Designing a minibinder against RraA

The target was the ribonuclease E activity regulator RraA from Sphingomonas adhaesiva.

Target sequence: MSVPESIATSTADLFDADPSGVAVCALPFIDYGGRARFRGPCSTLVASDDPSAIAQAVSEPGEGRVLVIDGLAVADCACLGDMLGRRAVDNGWAGVVVAGLVRDSAALAALPLGVRALGTTARRPFGRDGGAARDVSVNLGGVTFEPGLTVVADEDAVIALRRSETDRCRP

Starting binder sequence: MEDLDPEKYDFEEETVRLRISKDGTFDPDDMSDLIARQLALRKEGYKYLKSDINIIEKTPDSTTFEVIFYFYRPK

Predicted structure:
């Protein structure tokens, strides 16, 4: 399903090999993690002011997946910090891509986890009235991230591979 | 958005500017405006659905985004 990790084909090379099959996310992500390069099937989340949804997501077996988060419902709060980052590592997630903010950036940089986000803050959400949605389509930077699509991140880009044909890549 | 029946739901969208400096700091006035618009919709019974974020300007010191966020509520 994905490119062999030992050869780690770059996002630029993946694009050149199949420009129509690669969706490039146009958001200016900053690398906050300890792994500059990561990839995996995506799982998606629309965050709410209730932090339990993100906590529940990273508590699941990650199985090498990348969690893609629309964090703009809580745009002034961090979607991920050191505790949930460590939990993501412990549960086998390859990375987290956040349209939004993170915190504890020095600690995140020490983790063997891919982390892409738009900035940092000290704030976290405290709400309890959810509206979070898991494994729905998430539209960020001109890319529709659907659960199961392969996400690839490196120093140049975050991309999604469009080539999950129904008769080849069914979960 | 997808699968929501427009006969059963009202929809609203809001478009805001959001400037982020090169060090990752959100412009406080833009952030305050974005938060205030979301709160106003929530007070009217709307729930957050999703957003769409695109770059509209980039300078050496900051990037300005157009953020379109989408809300819904039962009729």
């Amino acid at each position: 399903m994905s490119v062999p990790e030992s050869i780690a084909t770059s996002t630029a090379d993946l694009f050149d090999a199949d420009p129509s099959g690669v969706a490039v996310c146009a958001l200016p992500f900053i690398d906050y993690g300890g792994r500059a390069r990561f990839r995996g099937p995506c799982s998606t989340l629309v965050a709410s002011d209730d932090p339990s949804a993100i906590a529940q997501a990273v508590s699941e077996p990650g199985e090498g997946r990348v969690l893609v988060i629309d964090g703009l419902a809580v745009a002034d709060c961090a979607c991920l910090g050191d505790m949930l980052g460590r939990r993501a590592v412990d549960n086998g997630w390859a990375g987290v891509v956040v349209a939004g903010l993170v915190r504890d950036s020095a600690a995140l940089a020490a983790l063997p986890l891919g982390v892409r986000a738009l900035g940092t803050t000290a704030r976290r959400p405290f709400g309890r009235d959810g509206g979070a949605a898991r494994d729905v389509s998430v539209n960020l930077g001109g890319v529709t991230f659907e659960p199961g699509l392969t996400v690839v991140a490196d120093e140049d880009a975050v991309i999604a591979l469009r080539r999950s044909e129904t008769d080849r890549c069914r979960p | 958005m997808e699968d929501l029946d427009p006969e059963k739901y009202d929809f609203e969208e809001e478009t805001v500017r959001l400037r982020i400096s090169k060090d990752g700091t959100f412009d406080p006035d833009d952030m305050s405006d974005l938060i205030a618009r979301q709160l106003a919709l929530r007070k009217e019974g709307y729930k957050y659905l999703k957003s769409d974020i695109n770059i509209i300007e980039k300078t050496p010191d900051s990037t300005t985004f157009e953020v379109i966020f989408y809300f819904y509520r039962p009729k």

All structures and substitution effects described here were inferred from computer predictions, not measured.

Candidate 1 changed phenylalanine 65 to leucine, in the binder's third strand. The starting design had no reliable placement on the target, so Phe65 had no contacts to assign. Predicted binding was far better, and this became the reference. The binder now settled into position with Leu65 against the target's Leu27, suggesting that a smaller, more flexible hydrophobic side chain fitted where the ring had not.

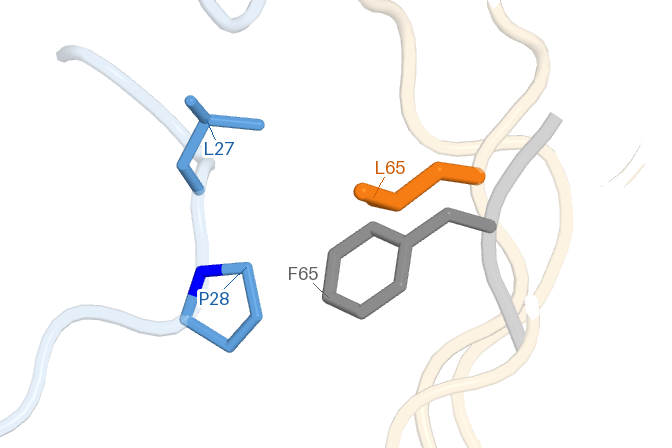
Phenylalanine 65 to leucine beside target Leu27 and Pro28, with the old side chain gray, the new one orange and target residues blue. Throughout, dashed lines are the polar contacts of just the one model drawn; the text counts only contacts that most of the models share.

Candidate 2 changed glycine 24 to lysine and tyrosine 72 to histidine. The loop glycine had grazed the target's Ile30, Leu118, Gly119 and Thr120, while the third-strand tyrosine had no consistent target contact. The pair was predicted to bind far worse and was dropped. The binder's placement became uncertain. Lysine may have crowded the loop, or histidine may have weakened the fold; the two could not be separated.

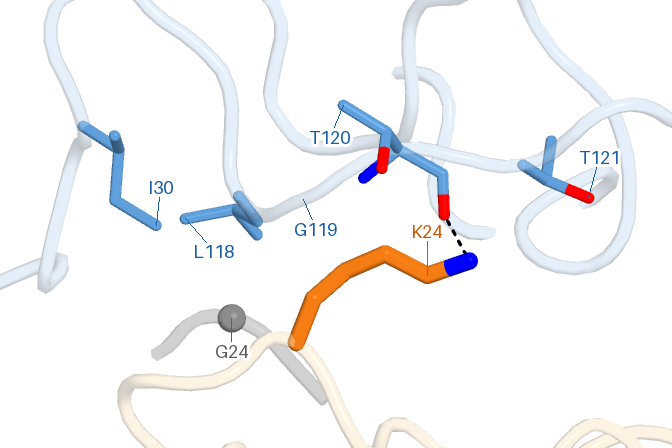
Glycine 24 to lysine, near target Ile30, Leu118, Gly119, Thr120 and Thr121.

Candidate 3 changed aspartate 52 to arginine in the second strand. The aspartate had rested against the target's Asn139 and hydrogen-bonded to it. Predicted binding was far worse, so the reference stood. Arginine still touched Asn139 but lost the hydrogen bond, probably because a long donor could not replace a short acceptor. New packing elsewhere did not compensate.

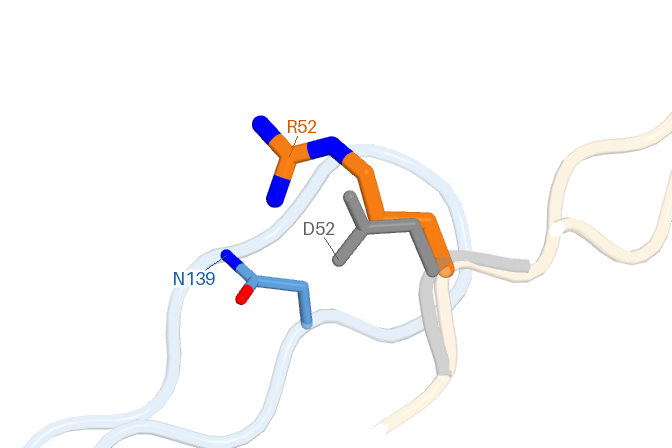
Aspartate 52 to arginine, beside target Asn139.

Candidate 4 changed isoleucine 53 to valine and threonine 63 to serine. In the second strand, Ile53 had nestled against the target's Leu27, Leu72 and Leu140, with backbone hydrogen bonds to Asn139 and Gly141. In the third, Thr63 had leaned on target Pro28. This candidate was predicted to bind better and became the reference. Valine kept all those contacts, while serine only brushed Pro28. Binder Leu34 and Ile35 reached target Ala75, Arg42 traded a hydrogen bond to target Ala73 for a salt bridge with Asp49, and Leu65 left Leu27. Trimming may have let the binder reseat, but neither substitution could be credited alone.

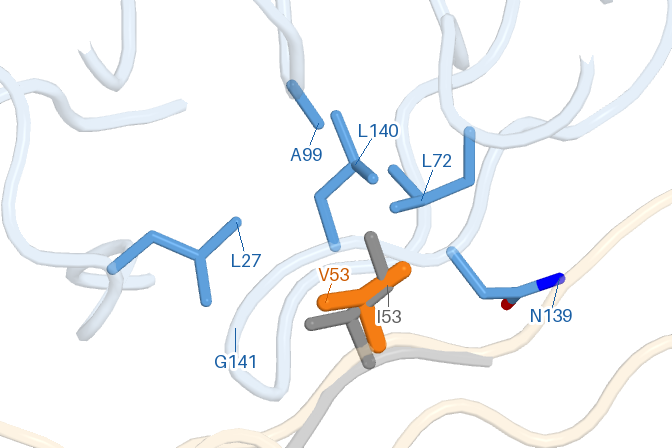
Isoleucine 53 to valine, among target Leu27, Leu72, Ala99, Asn139, Leu140 and Gly141.

Candidate 5 changed leucine 65, which now lay against the target's Pro28, to alanine. It was predicted to bind worse and was set aside. Alanine made no lasting contact. Binder Ile20 and Ile55 shifted onto Pro28, and the helix lost its packing on target Ala75. A lone methyl group was apparently too small for this spot.

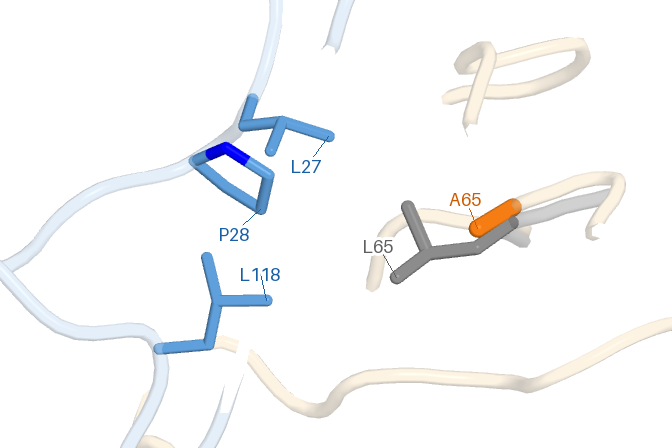
Leucine 65 to alanine, near target Leu27, Pro28 and Leu118.

Candidate 6 changed leucine 41, a helix residue with no regular target contact, to isoleucine. The prediction was for worse binding, and leucine stayed. Isoleucine did not reach the target either, but binder Gln38 lost its hydrogen bond to the backbone of target Leu72. Isoleucine branches close to the backbone and suits helices less well, which may have disturbed its neighbor.

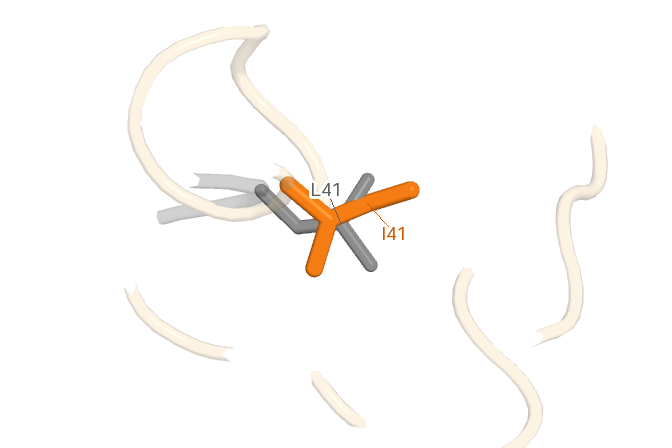
Leucine 41 to isoleucine, with no target residue close enough to draw.

Candidate 7 changed phenylalanine 26 to leucine. From its loop, the ring had covered the target's Leu101 and Leu118. Predicted binding was worse, and the reference was kept. Leucine reached only Leu101, and binder Phe69 came away from target Leu72. Spanning both leucines probably required the broader aromatic side chain.

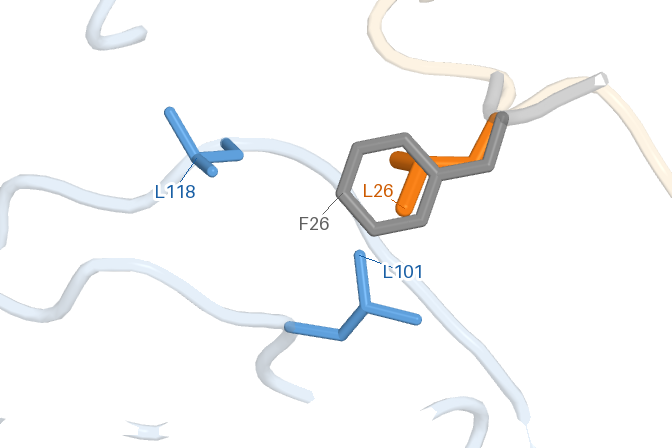
Phenylalanine 26 to leucine, beside target Leu101 and Leu118.

Candidate 8 changed methionine 1 to leucine and glutamine 38 to valine. Met1 had no persistent target contact, while Gln38 hydrogen-bonded from the helix to the backbone of target Leu72. Together they were predicted to bind far worse and were discarded. Leu1 stayed clear of the target, and Val38 only skimmed Ala73. The lost hydrogen bond was a plausible cause, though the pairing left the blame uncertain.

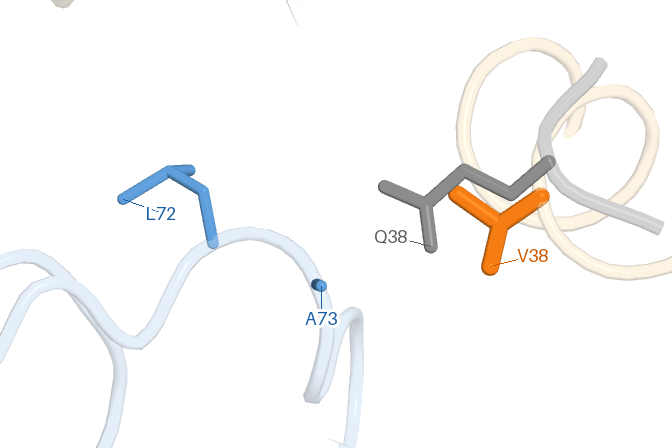
Glutamine 38 to valine, near target Leu72 and Ala73.

Candidate 9 changed serine 63, in light contact with the target's Pro28, to aspartate. It was predicted to bind about as well, and serine was retained. Aspartate touched Pro28 just as lightly, and contacts elsewhere were both gained and lost. This position seemed peripheral enough to tolerate a small charged group.

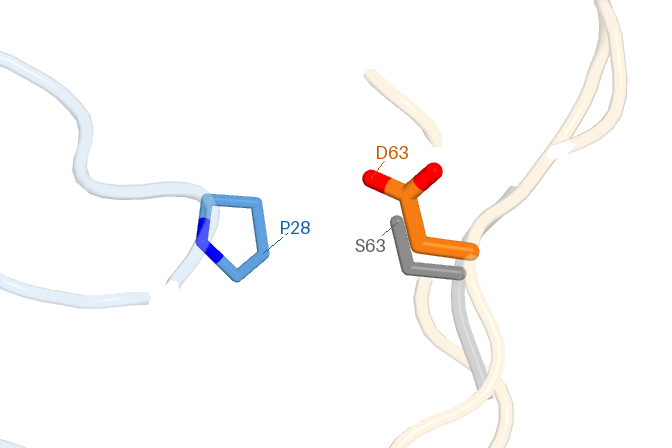
Serine 63 to aspartate, beside target Pro28.

Candidate 10 changed leucine 65, still resting on the target's Pro28, to arginine. Binding was predicted to be far worse, and the substitution was rejected. No dependable binding position emerged, presumably because a long, charged side chain suited this nonpolar patch poorly. Leucine had now outdone phenylalanine, alanine and arginine, pointing to a need for a medium-sized hydrophobic residue.

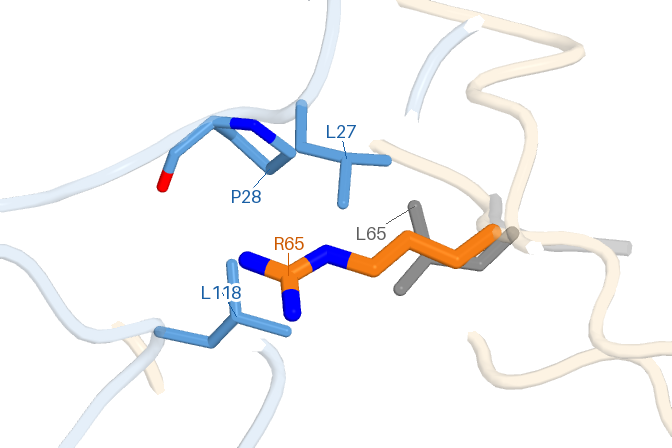
Leucine 65 to arginine, laid onto the earlier design's pose near target Leu27, Pro28 and Leu118.

Candidate 11 changed lysine 50 to arginine in the second strand, where lysine had lain against the target's Val46. This was predicted to bind worse, leaving the reference in place. Arginine left Val46 and only grazed Asp70 and Asn139. Binder Ile35 lost target Asp76, and Arg42 lost its salt bridge. The bulkier head group may have nudged the binder out of position.

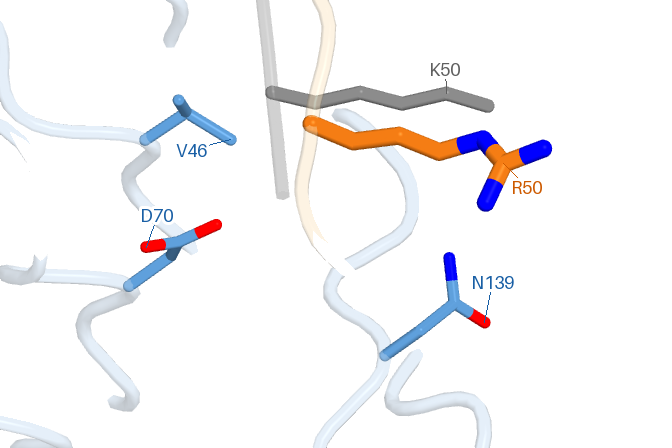
Lysine 50 to arginine, near target Val46, Asp70 and Asn139.

Candidate 12 changed the same lysine 50, the partner of target Val46, to glycine. Predicted binding was better, making this the reference. Glycine scarcely met Val46 and Asp70, but binder Tyr48 now packed against Asp70. At the binder's amino terminus, Met1 formed a backbone hydrogen bond with target Ser137, and Glu2 reached Ala133. Removing a long side chain probably made room for these contacts.

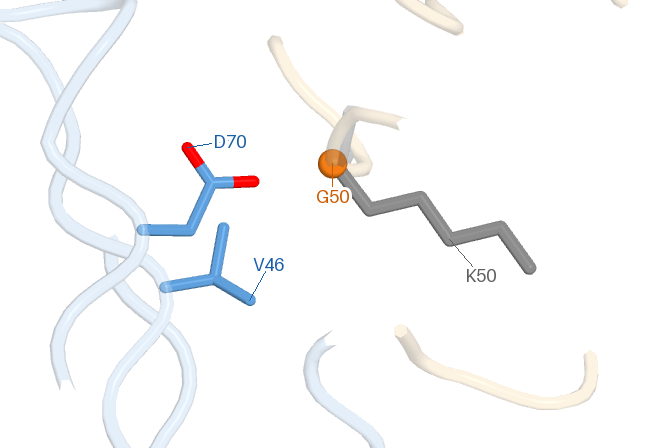
Lysine 50 to glycine, near target Val46 and Asp70.

Candidate 13 changed glutamine 38 to valine, this time alone. In the current reference, the glutamine only brushed the target's Leu72 and Ala73. The candidate was predicted to bind worse and was not kept. Valine packed against Ala73, and other contacts appeared, but binder Met1 and Glu2 lost theirs. Valine's poor fit to helices, and its lack of a hydrogen-bonding side chain, may both have mattered.

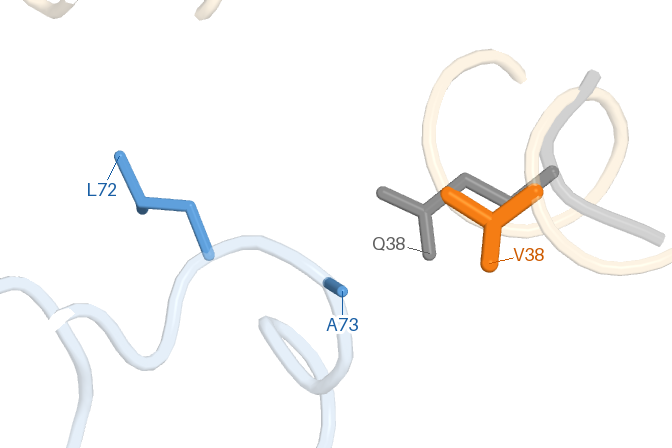
Glutamine 38 to valine, beside target Leu72 and Ala73.

Candidate 14 changed methionine 1, whose backbone hydrogen-bonded to the target's Ser137, to threonine. Worse binding was predicted, so methionine remained. Threonine made no stable contact, and binder Glu2 left target Ala133. The terminus had apparently let go, although the contacts did not explain why a backbone bond should depend on this side chain.

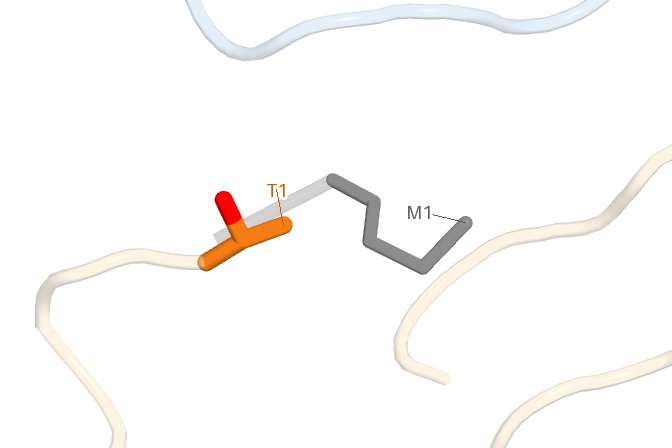
Methionine 1 to threonine, with the old binder laid onto the new pose and no target residue close enough to draw.

Candidate 15 changed isoleucine 55 to phenylalanine and serine 63 to leucine. These strand residues had been resting on the target's Ala26 and Pro28, respectively. The combination was predicted to bind far worse and was dropped. The binder no longer had a convincing placement. Two larger side chains may have overcrowded this target loop, though either could have been responsible.

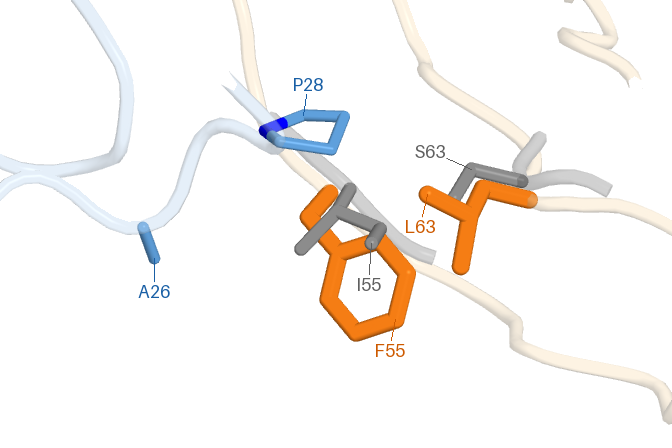
Isoleucine 55 to phenylalanine and serine 63 to leucine, near target Ala26 and Pro28.

Candidate 16 changed isoleucine 55, in contact with the target's Ala26, to leucine. It was predicted to bind better and became the reference. Leucine only lightly touched Ala26 and Leu27. Binder Tyr48 gained target Leu72, while Ile35 lost Ala75. Different branching may have eased the fit, but the contacts offered no clear explanation.

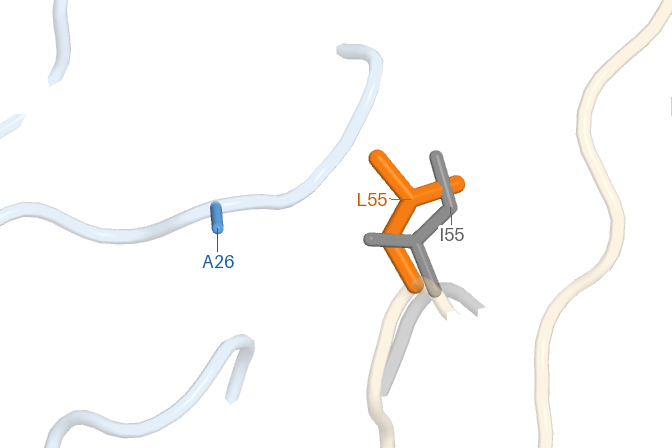
Isoleucine 55 to leucine, beside target Ala26.

Candidate 16 was the best design overall, with a confidently modelled interface and far better predicted binding than the start. It carried five substitutions: lysine 50 to glycine, isoleucine 53 to valine, isoleucine 55 to leucine, threonine 63 to serine and phenylalanine 65 to leucine.

Final binder sequence: MEDLDPEKYDFEEETVRLRISKDGTFDPDDMSDLIARQLALRKEGYKYLGSDVNLIEKTPDSSTLEVIFYFYRPK

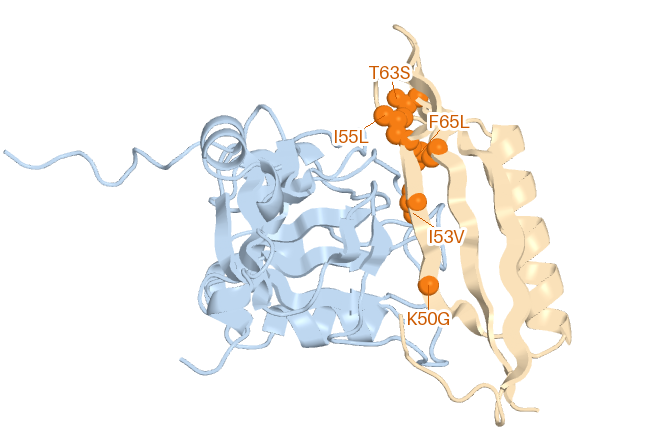
The final complex, with the target pale blue, the binder pale orange and side chains that differ from the start as orange spheres.

For this target, the predictions favor a binder strand that pairs with the backbone at Asn139 and Gly141, surrounded by carefully sized hydrophobic residues. Binder Val53 supplied that pairing and packed against target Leu27, Leu72 and Leu140. Position 65 preferred leucine against target Pro28, and position 26 preferred a ring spanning target Leu101 and Leu118.

Polar contacts completed the modelled interface. Binder Tyr48 and Ser51 hydrogen-bonded to target Asp70, Gln38 and Arg42 to the backbone of Leu72 and Ala73, and Met1 to the backbone of Ser137. The predictions also favor methionine over threonine at 1, glycine at 50, aspartate at 52, leucine at 55 and a small residue at 63. They argue against arginine at 50, 52 or 65, valine at 38 or isoleucine at 41 in the helix, and added bulk at 55 and 63 together.